# Shaping a minibinder against RecX

The target is the regulatory protein RecX from Escherichia coli O45:K1.

Target sequence: MTESTSRRPAYARLLDRAVRILAVRDHSEQELRRKLAAPIMGKNGPEEIDATAEDYERVIAWCHEHGYLDDSRFVARFIASRSRKGYGPARIRQELNQKGISREATEKAMRECDIDWCALARDQATRKYGEPLPTVFSEKVKIQRFLLYRGYLMEDIQDIWRNFAD

Starting binder: MSPLDELERRIRAGEISSPELKREIERYIAENSPSGDPKAFSELSEEDGRRVMDLERLFRALQ

Predicted structure:
């Protein structure tokens, strides 16, 4: 007795997998392709994926058509989400690269976002070290190392001791 | 009132667990798909499919 008589077409099963993945969060197209192509651990070990290249392209096209995939939306939401969690632009660039987003797409999204990285760096520093921020050199170095670890750039970090006129 | 409207209410009220939500969504899929397969999300109407995904994302956002 085999499962072939009870199986839906490979395209439908692949689509069901894709939407389950996308229900968790937005993904980049490349991220989704990797997850769909990964072997599935079945009862008898890794199962062969029986979908054709055409099936994958149909699923990806369907996801784009119905708004479940949009790399620009993914990048914009990812930048906004990570910045709210206190991560700086260097860390976010690294994470986007790991998710298959090109350097060019990342830099376009960074130019288009309205995030004041210096203000966020200052917020992170004041939450950890208090307000007003210490100005003694040894304390400044500590704060700068903390913010570098969070992925902020020195060009933004160096300005957190200034009052911002706006 | 649709079953998906009631699920949304329960999610926002914190009155549903993750396993219970999975069972309720699978029941809805089975009742609203031609095959009756609780895993056949692709057989739902476009509107129902979007609503189910929105509910799952809402639940995760509130955890």

All structures and binding changes here are computed predictions, not laboratory measurements.

## The binder's loop and third helix

Problem: The binder's loop residue Ser42 hydrogen-bonds to RecX Asp16 and touches RecX Leu15. Its third-helix Glu56 forms a salt bridge with RecX Arg20 and rests on RecX Ala23. Would Ser42Tyr+Glu56Tyr loosen the grip?

Solution: Yes, the predicted grip loosens, and the binder cannot be placed reliably. Losing either polar interaction could be responsible. The starting binder remains the parent sequence.

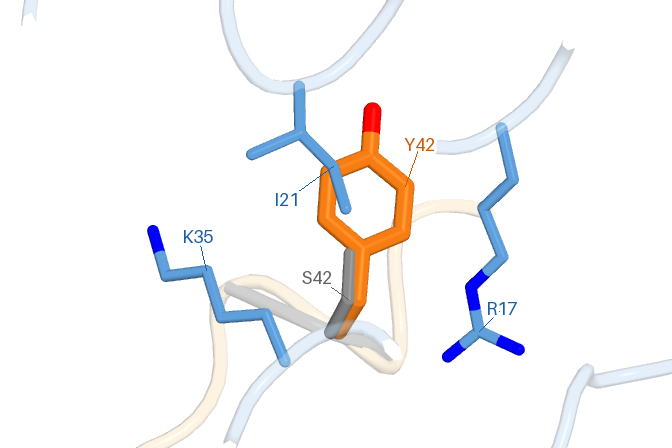
Ser42Tyr near RecX Arg17, Ile21 and Lys35, overlaying the old binder on the new pose, with the old side chain gray, the new orange and target residues blue. The close-ups each come from a single predicted structure, whose polar contacts are dashed; only those that persist from model to model count as bonds in the text.

Problem: Loop residue Ala40 grazes RecX Arg8 and Asp16, while Glu46 in the third helix leans on RecX His66. How does Ala40Gly+Glu46Tyr affect recognition?

Solution: Predicted recognition suffers, and the design is dropped. Its pose is uncertain, but glycine may slacken the loop, or tyrosine may fit poorly.

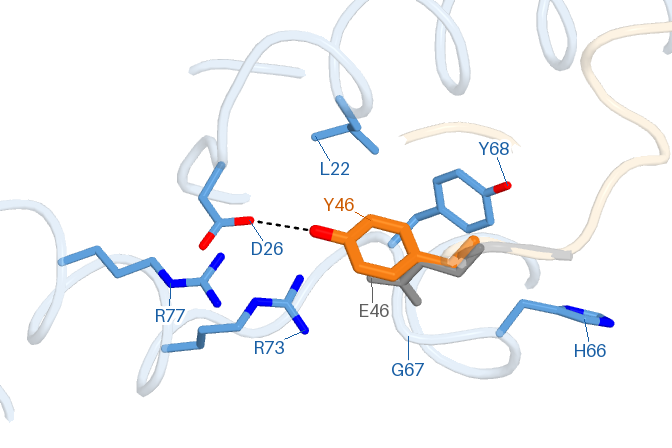
Glu46Tyr, binders overlaid, near RecX His66, Gly67 and Tyr68.

Problem: Tyr28, in the binder's second helix, has no lasting target contact. Its third-helix Arg57 hydrogen-bonds to the backbone of RecX Leu22 and Arg25 and pairs with RecX Asp26, but lies near positively charged RecX Arg77. Does Tyr28Phe+Arg57Gln enhance binding?

Solution: No, predicted binding is about the same, so the parent sequence stays. Gln57 only brushes RecX Tyr68. Reduced repulsion and new loop contacts with RecX Ala12 and Trp62 may offset the lost bonds.

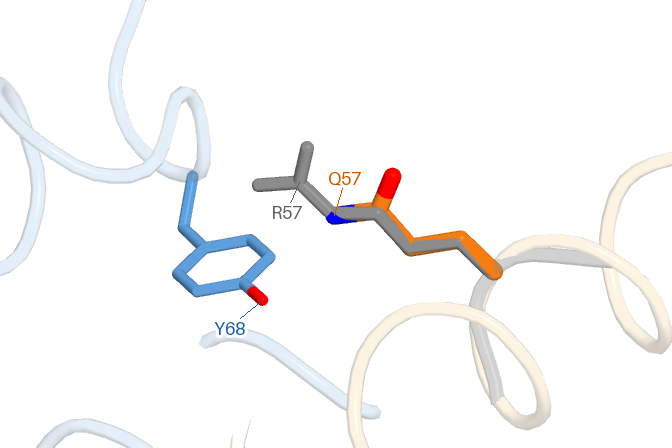
Arg57Gln, binders overlaid, beside RecX Tyr68.

Problem: Along the third helix, Arg50 lies against RecX Tyr68, and the binder's Arg60 against RecX Val24. Which way does binding move with Arg50Gln+Arg60Val?

Solution: Downward, in the prediction, and neither mutation is kept. No dependable pose emerges; perhaps the shorter side chains cannot reach the surfaces arginine covers.

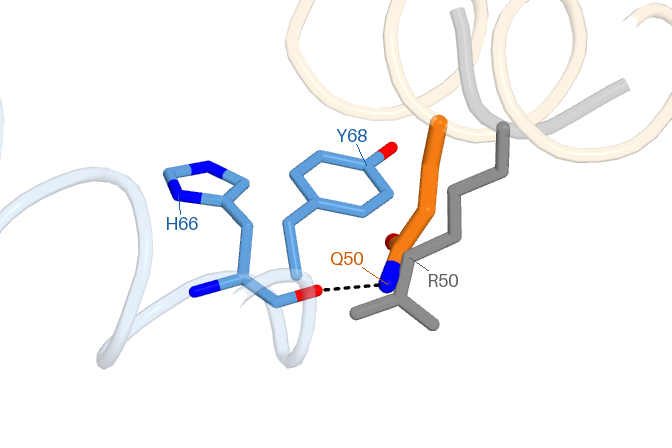
Arg50Gln with RecX His66 and Tyr68.

Problem: Ser42Ile+Arg57Ser replaces the binder's polar partners for RecX Asp16 and Asp26. Is that a help, a hindrance or neither?

Solution: A predicted hindrance, so the parent sequence stands. The placement is doubtful, but giving up side-chain interactions with both aspartates is a plausible cost.

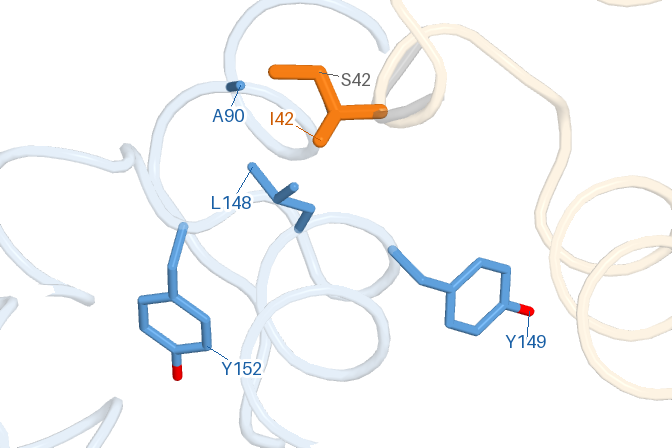
Ser42Ile, binders overlaid, near RecX Leu148, Tyr149 and Tyr152.

Problem: Ile25, in the second helix, skims RecX Arg20, and the binder's Arg57 pairs with RecX Asp26. Would an Ile25Tyr+Arg57Phe design lose grip?

Solution: No, its computed grip is about the same, and it is not adopted. Without a trustworthy pose, contacts cannot explain this tolerance.

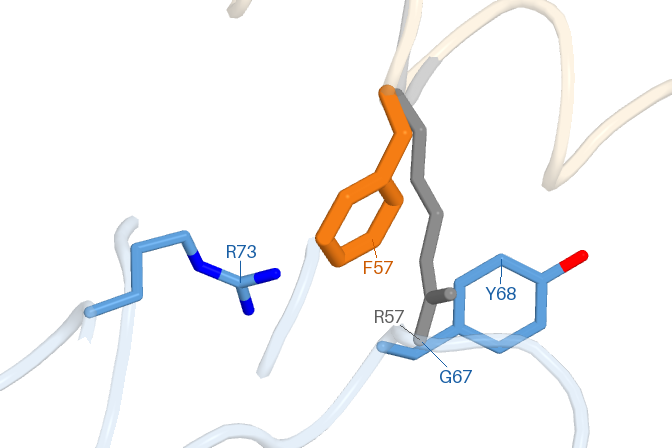
Arg57Phe, binders overlaid, near RecX Gly67, Tyr68 and Arg73.

Problem: Ser42Tyr+Arg50Gln alters the serine bonded to RecX Asp16 and the arginine resting on RecX Tyr68. What happens to recognition?

Solution: Modelled recognition suffers, and the design is set aside. Its geometry is unresolved, though weakening the loop and helix contacts together could explain the decline.

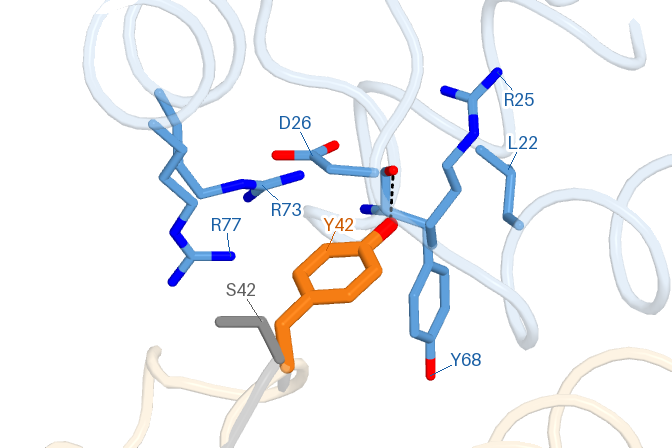
Ser42Tyr, binders overlaid, near RecX Leu22, Asp26 and Tyr68.

Problem: Ser42Met+Glu46Leu puts hydrophobic side chains where polar ones meet RecX Asp16 and His66. Does it enhance binding?

Solution: No, it reduces predicted binding, leaves the pose uncertain and is discarded. Every larger replacement for Ser42 has fared worse, suggesting that a small hydroxyl suits RecX Asp16, although each came with another mutation.

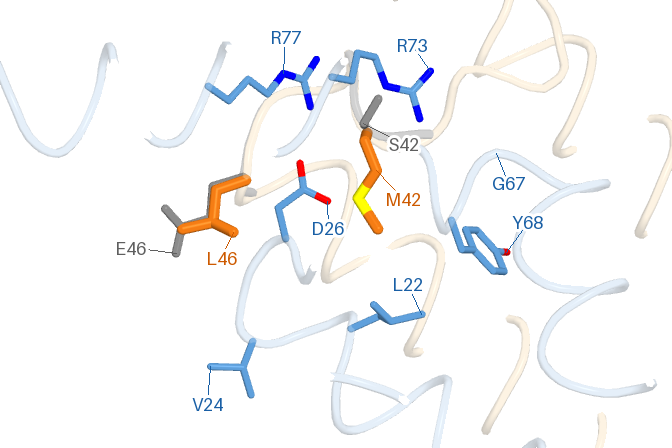
Ser42Met+Glu46Leu, binders overlaid, near RecX Leu22, Asp26 and Tyr68.

## Around RecX Arg20 and Ala23

Problem: Loop residue Lys39 lightly touches RecX Arg8 and Asp16, while the binder's Glu56 meets RecX Arg20 and Ala23. Which direction does binding take with Lys39Asn+Glu56Tyr?

Solution: Upward, by prediction, and this becomes the parent sequence. The binder shifts: Asn39 settles against RecX Arg20, Tyr56 rests on RecX Ala23, and binder Phe41 reaches RecX Trp62. The new packing may outweigh the lost salt bridge, but neither mutation can be credited alone.

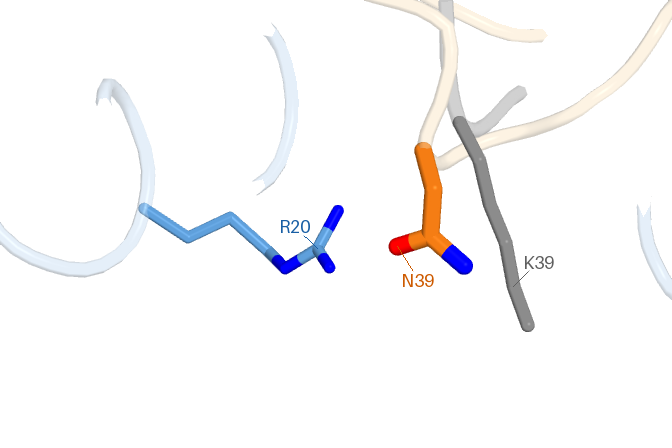
Lys39Asn beside RecX Arg20.

Problem: Asn39Lys+Tyr56His changes the residues now lying against RecX Arg20 and Ala23. Does it help, hinder or do neither?

Solution: It is predicted to help and is carried forward. Lys39 only grazes RecX Asp16 and Arg20, and binder His56 stays on RecX Ala23, so contacts leave the gain unexplained. This parent sequence differs from the start only by Glu56His, so histidine is favored over glutamate in this setting.

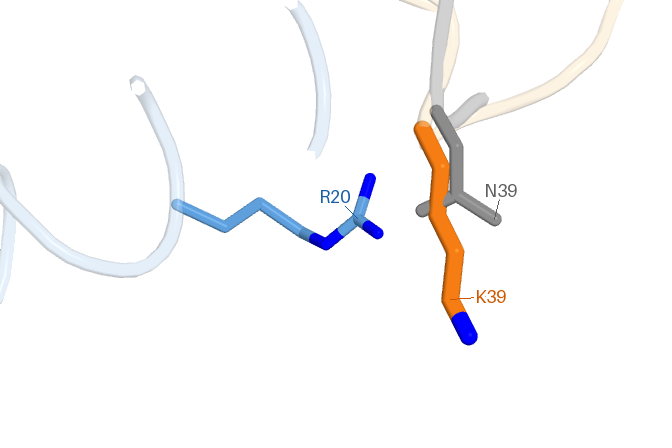
Asn39Lys beside RecX Arg20.

Problem: The binder's Tyr28 has no stable target contact, and its His56 touches RecX Ala23. Would Tyr28Phe+His56Tyr weaken the grip?

Solution: No, the expected grip is essentially unchanged, and the parent sequence stays. Tyr56 also covers RecX Ala23, so either ring may serve, although binder Arg60 loses a hydrogen bond to that alanine's backbone and approaches RecX Arg77.

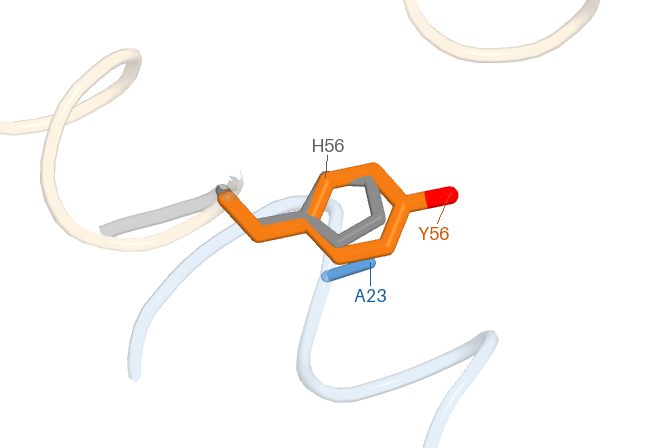
His56Tyr beside RecX Ala23.

Problem: The binder's Lys39 brushes RecX Asp16 and Arg20, while its terminal Gln63 has no regular partner. How does recognition respond to Lys39Asn+Gln63Trp?

Solution: It suffers in the prediction, and the pair is dropped. Asn39 hydrogen-bonds to RecX Arg20, but the tryptophan finds no steady contact. The cost may lie elsewhere: binder Ser42 loses a hydrogen bond to RecX Arg8, and binder Arg60 a salt bridge with RecX Asp26.

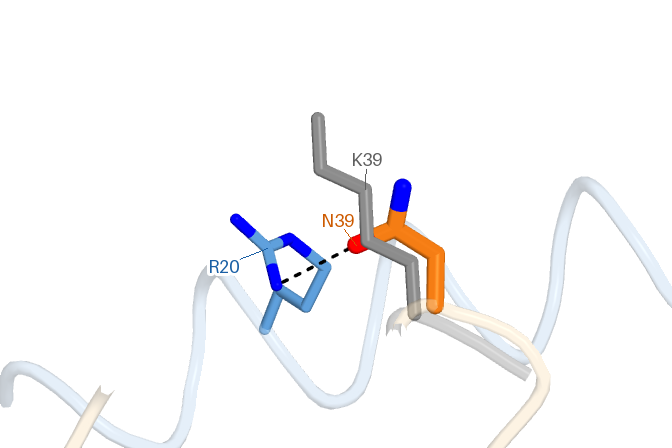
Lys39Asn with RecX Arg20.

## The patch at RecX Val19 and Tyr68

Problem: Third-helix Met53 sits against RecX Val19 and Tyr68, while binder Lys39 skims RecX Asp16 and Arg20. Does Lys39Asn+Met53Leu enhance binding?

Solution: No, predicted binding falls sharply, and the design is discarded. No pose is reliable, but leucine, shorter and branched, may span this hydrophobic patch less well than flexible methionine.

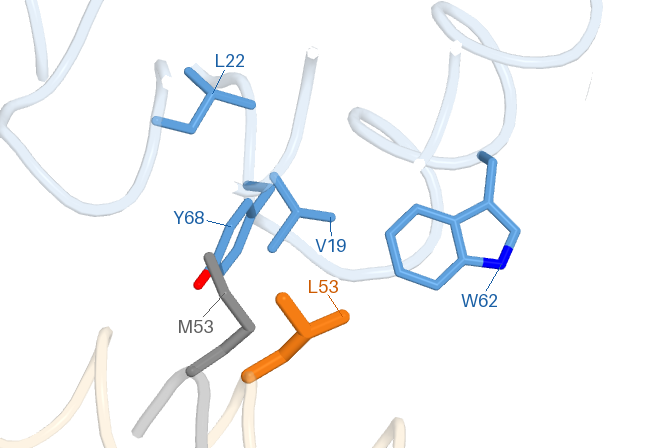
Met53Leu with RecX Val19, Leu22, Trp62 and Tyr68.

Problem: Lys39Asn+Met53Phe changes the same lightly engaged lysine and the methionine on RecX Val19 and Tyr68. Where does binding go?

Solution: Predicted binding rises, giving a new parent sequence. Phe53 keeps both contacts and adds RecX Leu22 and Ala23, while binder Asn39 makes only glancing contact. Binder Arg50 and Arg57 gain hydrogen bonds to the backbone of RecX His66 and Leu22, respectively. Only position 53 separates this design from the previous one, so phenylalanine accounts for that difference, probably because its broad ring covers the patch.

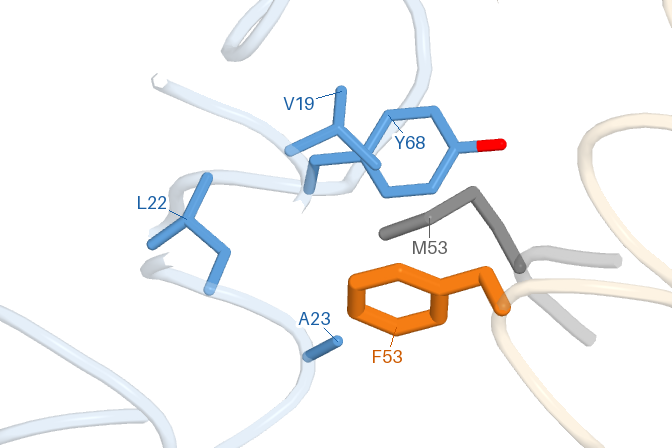
Met53Phe with RecX Val19, Leu22, Ala23 and Tyr68.

## The interface rim and second helix

Problem: The binder's Ser18 and Ile25, both in the second helix, now have no persistent target contact. What is the verdict on Ser18Glu+Ile25Val: help, hindrance or neither?

Solution: Neither, according to the prediction, so the parent sequence stands. The replacements also make no lasting contact, which probably explains their lack of effect.

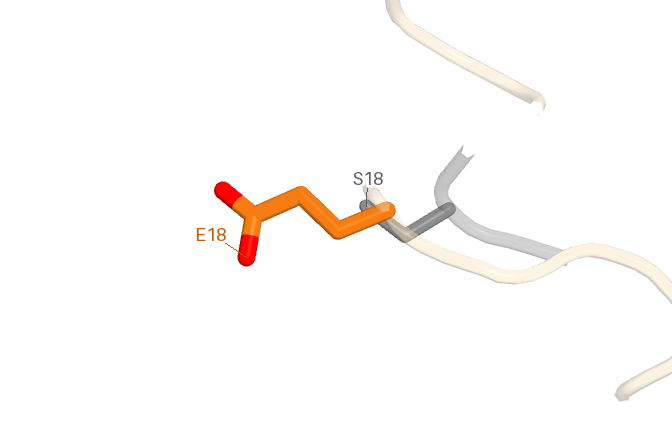
Ser18Glu, with no RecX residue close enough to draw.

Problem: The binder's Arg50 hydrogen-bonds to the backbone of RecX His66, and its His56 rests on RecX Ala23. Would Arg50Lys+His56Tyr lose grip?

Solution: Yes, the modelled grip loosens greatly, and the design is dropped. Lys50 merely grazes RecX Tyr68, binder Tyr56 covers RecX Val19 and Ala23, and binder Ser42 loses a hydrogen bond to RecX Asp16. Since tyrosine was tolerated earlier, suspicion falls on lysine, which keeps the charge but lacks arginine's flat, hydrogen-bonding guanidinium group.

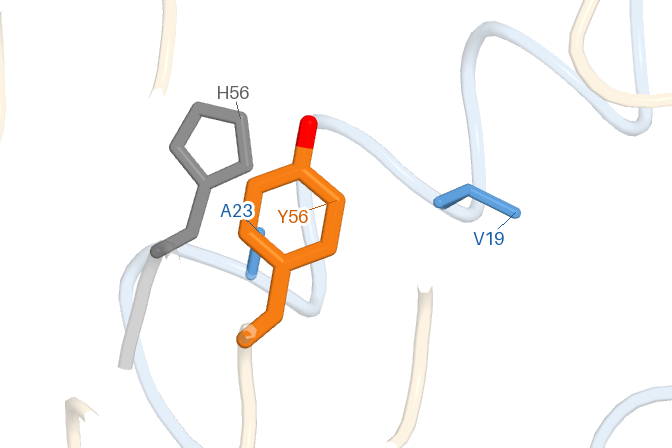
His56Tyr with RecX Val19 and Ala23.

Problem: Ser18Glu+His56Tyr changes a serine outside the interface and the histidine on RecX Ala23. What is the effect on recognition?

Solution: Predicted recognition improves, and this becomes the parent sequence. Tyr56 spans RecX Ala23 and Val24, while binder Glu18 has no steady partner. The wider packing may help, but each mutation has also appeared in a neutral pair, so the benefit seems to depend on context.

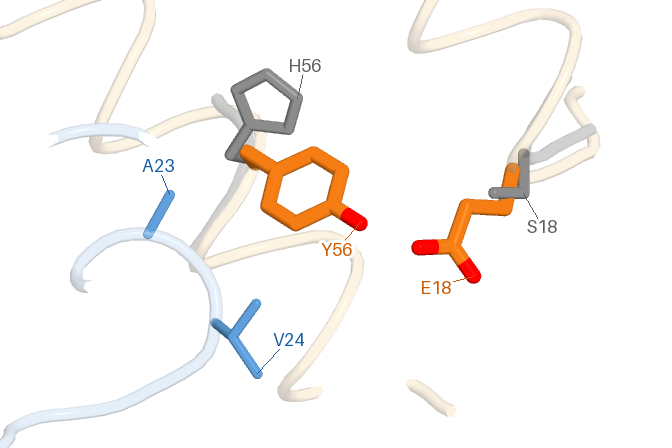
Ser18Glu+His56Tyr with RecX Ala23 and Val24.

Problem: Loop residue Ser35 brushes RecX Arg8, and binder Tyr56 covers RecX Ala23 and Val24. Does Ser35Glu+Tyr56Glu enhance binding?

Solution: No, computed binding is much the same, and the parent sequence is retained. Glu35 makes no lasting contact, and Glu56 keeps only RecX Ala23. New hydrogen bonds from the loop to RecX Arg8 and Arg20 may compensate.

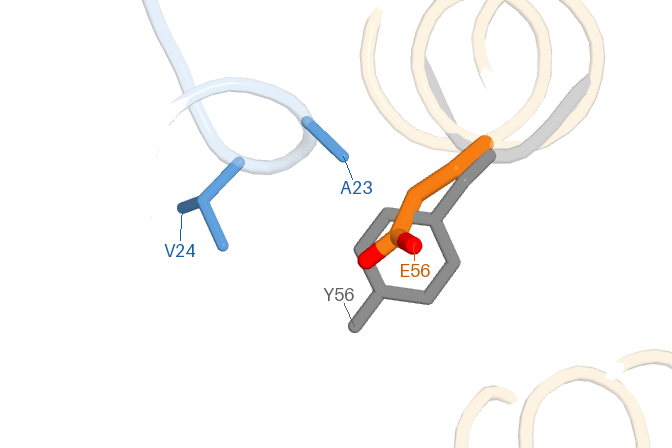
Tyr56Glu with RecX Ala23 and Val24.

## The whole interface

The best design carries Ser18Glu+Lys39Asn+Met53Phe+Glu56Tyr. It is predicted to bind far better than the start, with a confidently modelled interface.

Final binder: MSPLDELERRIRAGEISEPELKREIERYIAENSPSGDPNAFSELSEEDGRRVFDLYRLFRALQ

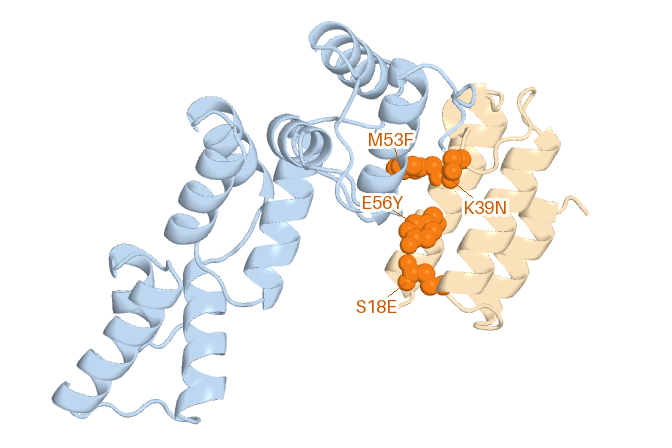
The final complex, with RecX pale blue, the binder pale orange and side chains that differ from the start as orange spheres.

What does RecX want from a binder? The predictions favor phenylalanine at binder position 53, covering RecX Val19, Leu22, Ala23 and Tyr68. They also lean toward histidine or tyrosine at position 56, over RecX Ala23, although glutamate holds level in one pairing.

Polar contacts flank this patch. In the final model's binder loop, Asp37 pairs with RecX Arg8, the small Ser42 bonds to RecX Asp16, and Phe41 lies on RecX Val19, though positions 37 and 41 were never varied. Position 39 accepts lysine or asparagine. On the binder's third helix, Arg50 appears preferred against RecX His66 and Tyr68, whereas binder Arg57 seems replaceable despite its many contacts.

The predictions disfavor leucine at binder position 53, bulky residues at 42, lysine or glutamine at 50, and tyrosine or leucine at 46. Only the first warning rests on an isolated comparison; the others are inferred from paired mutations.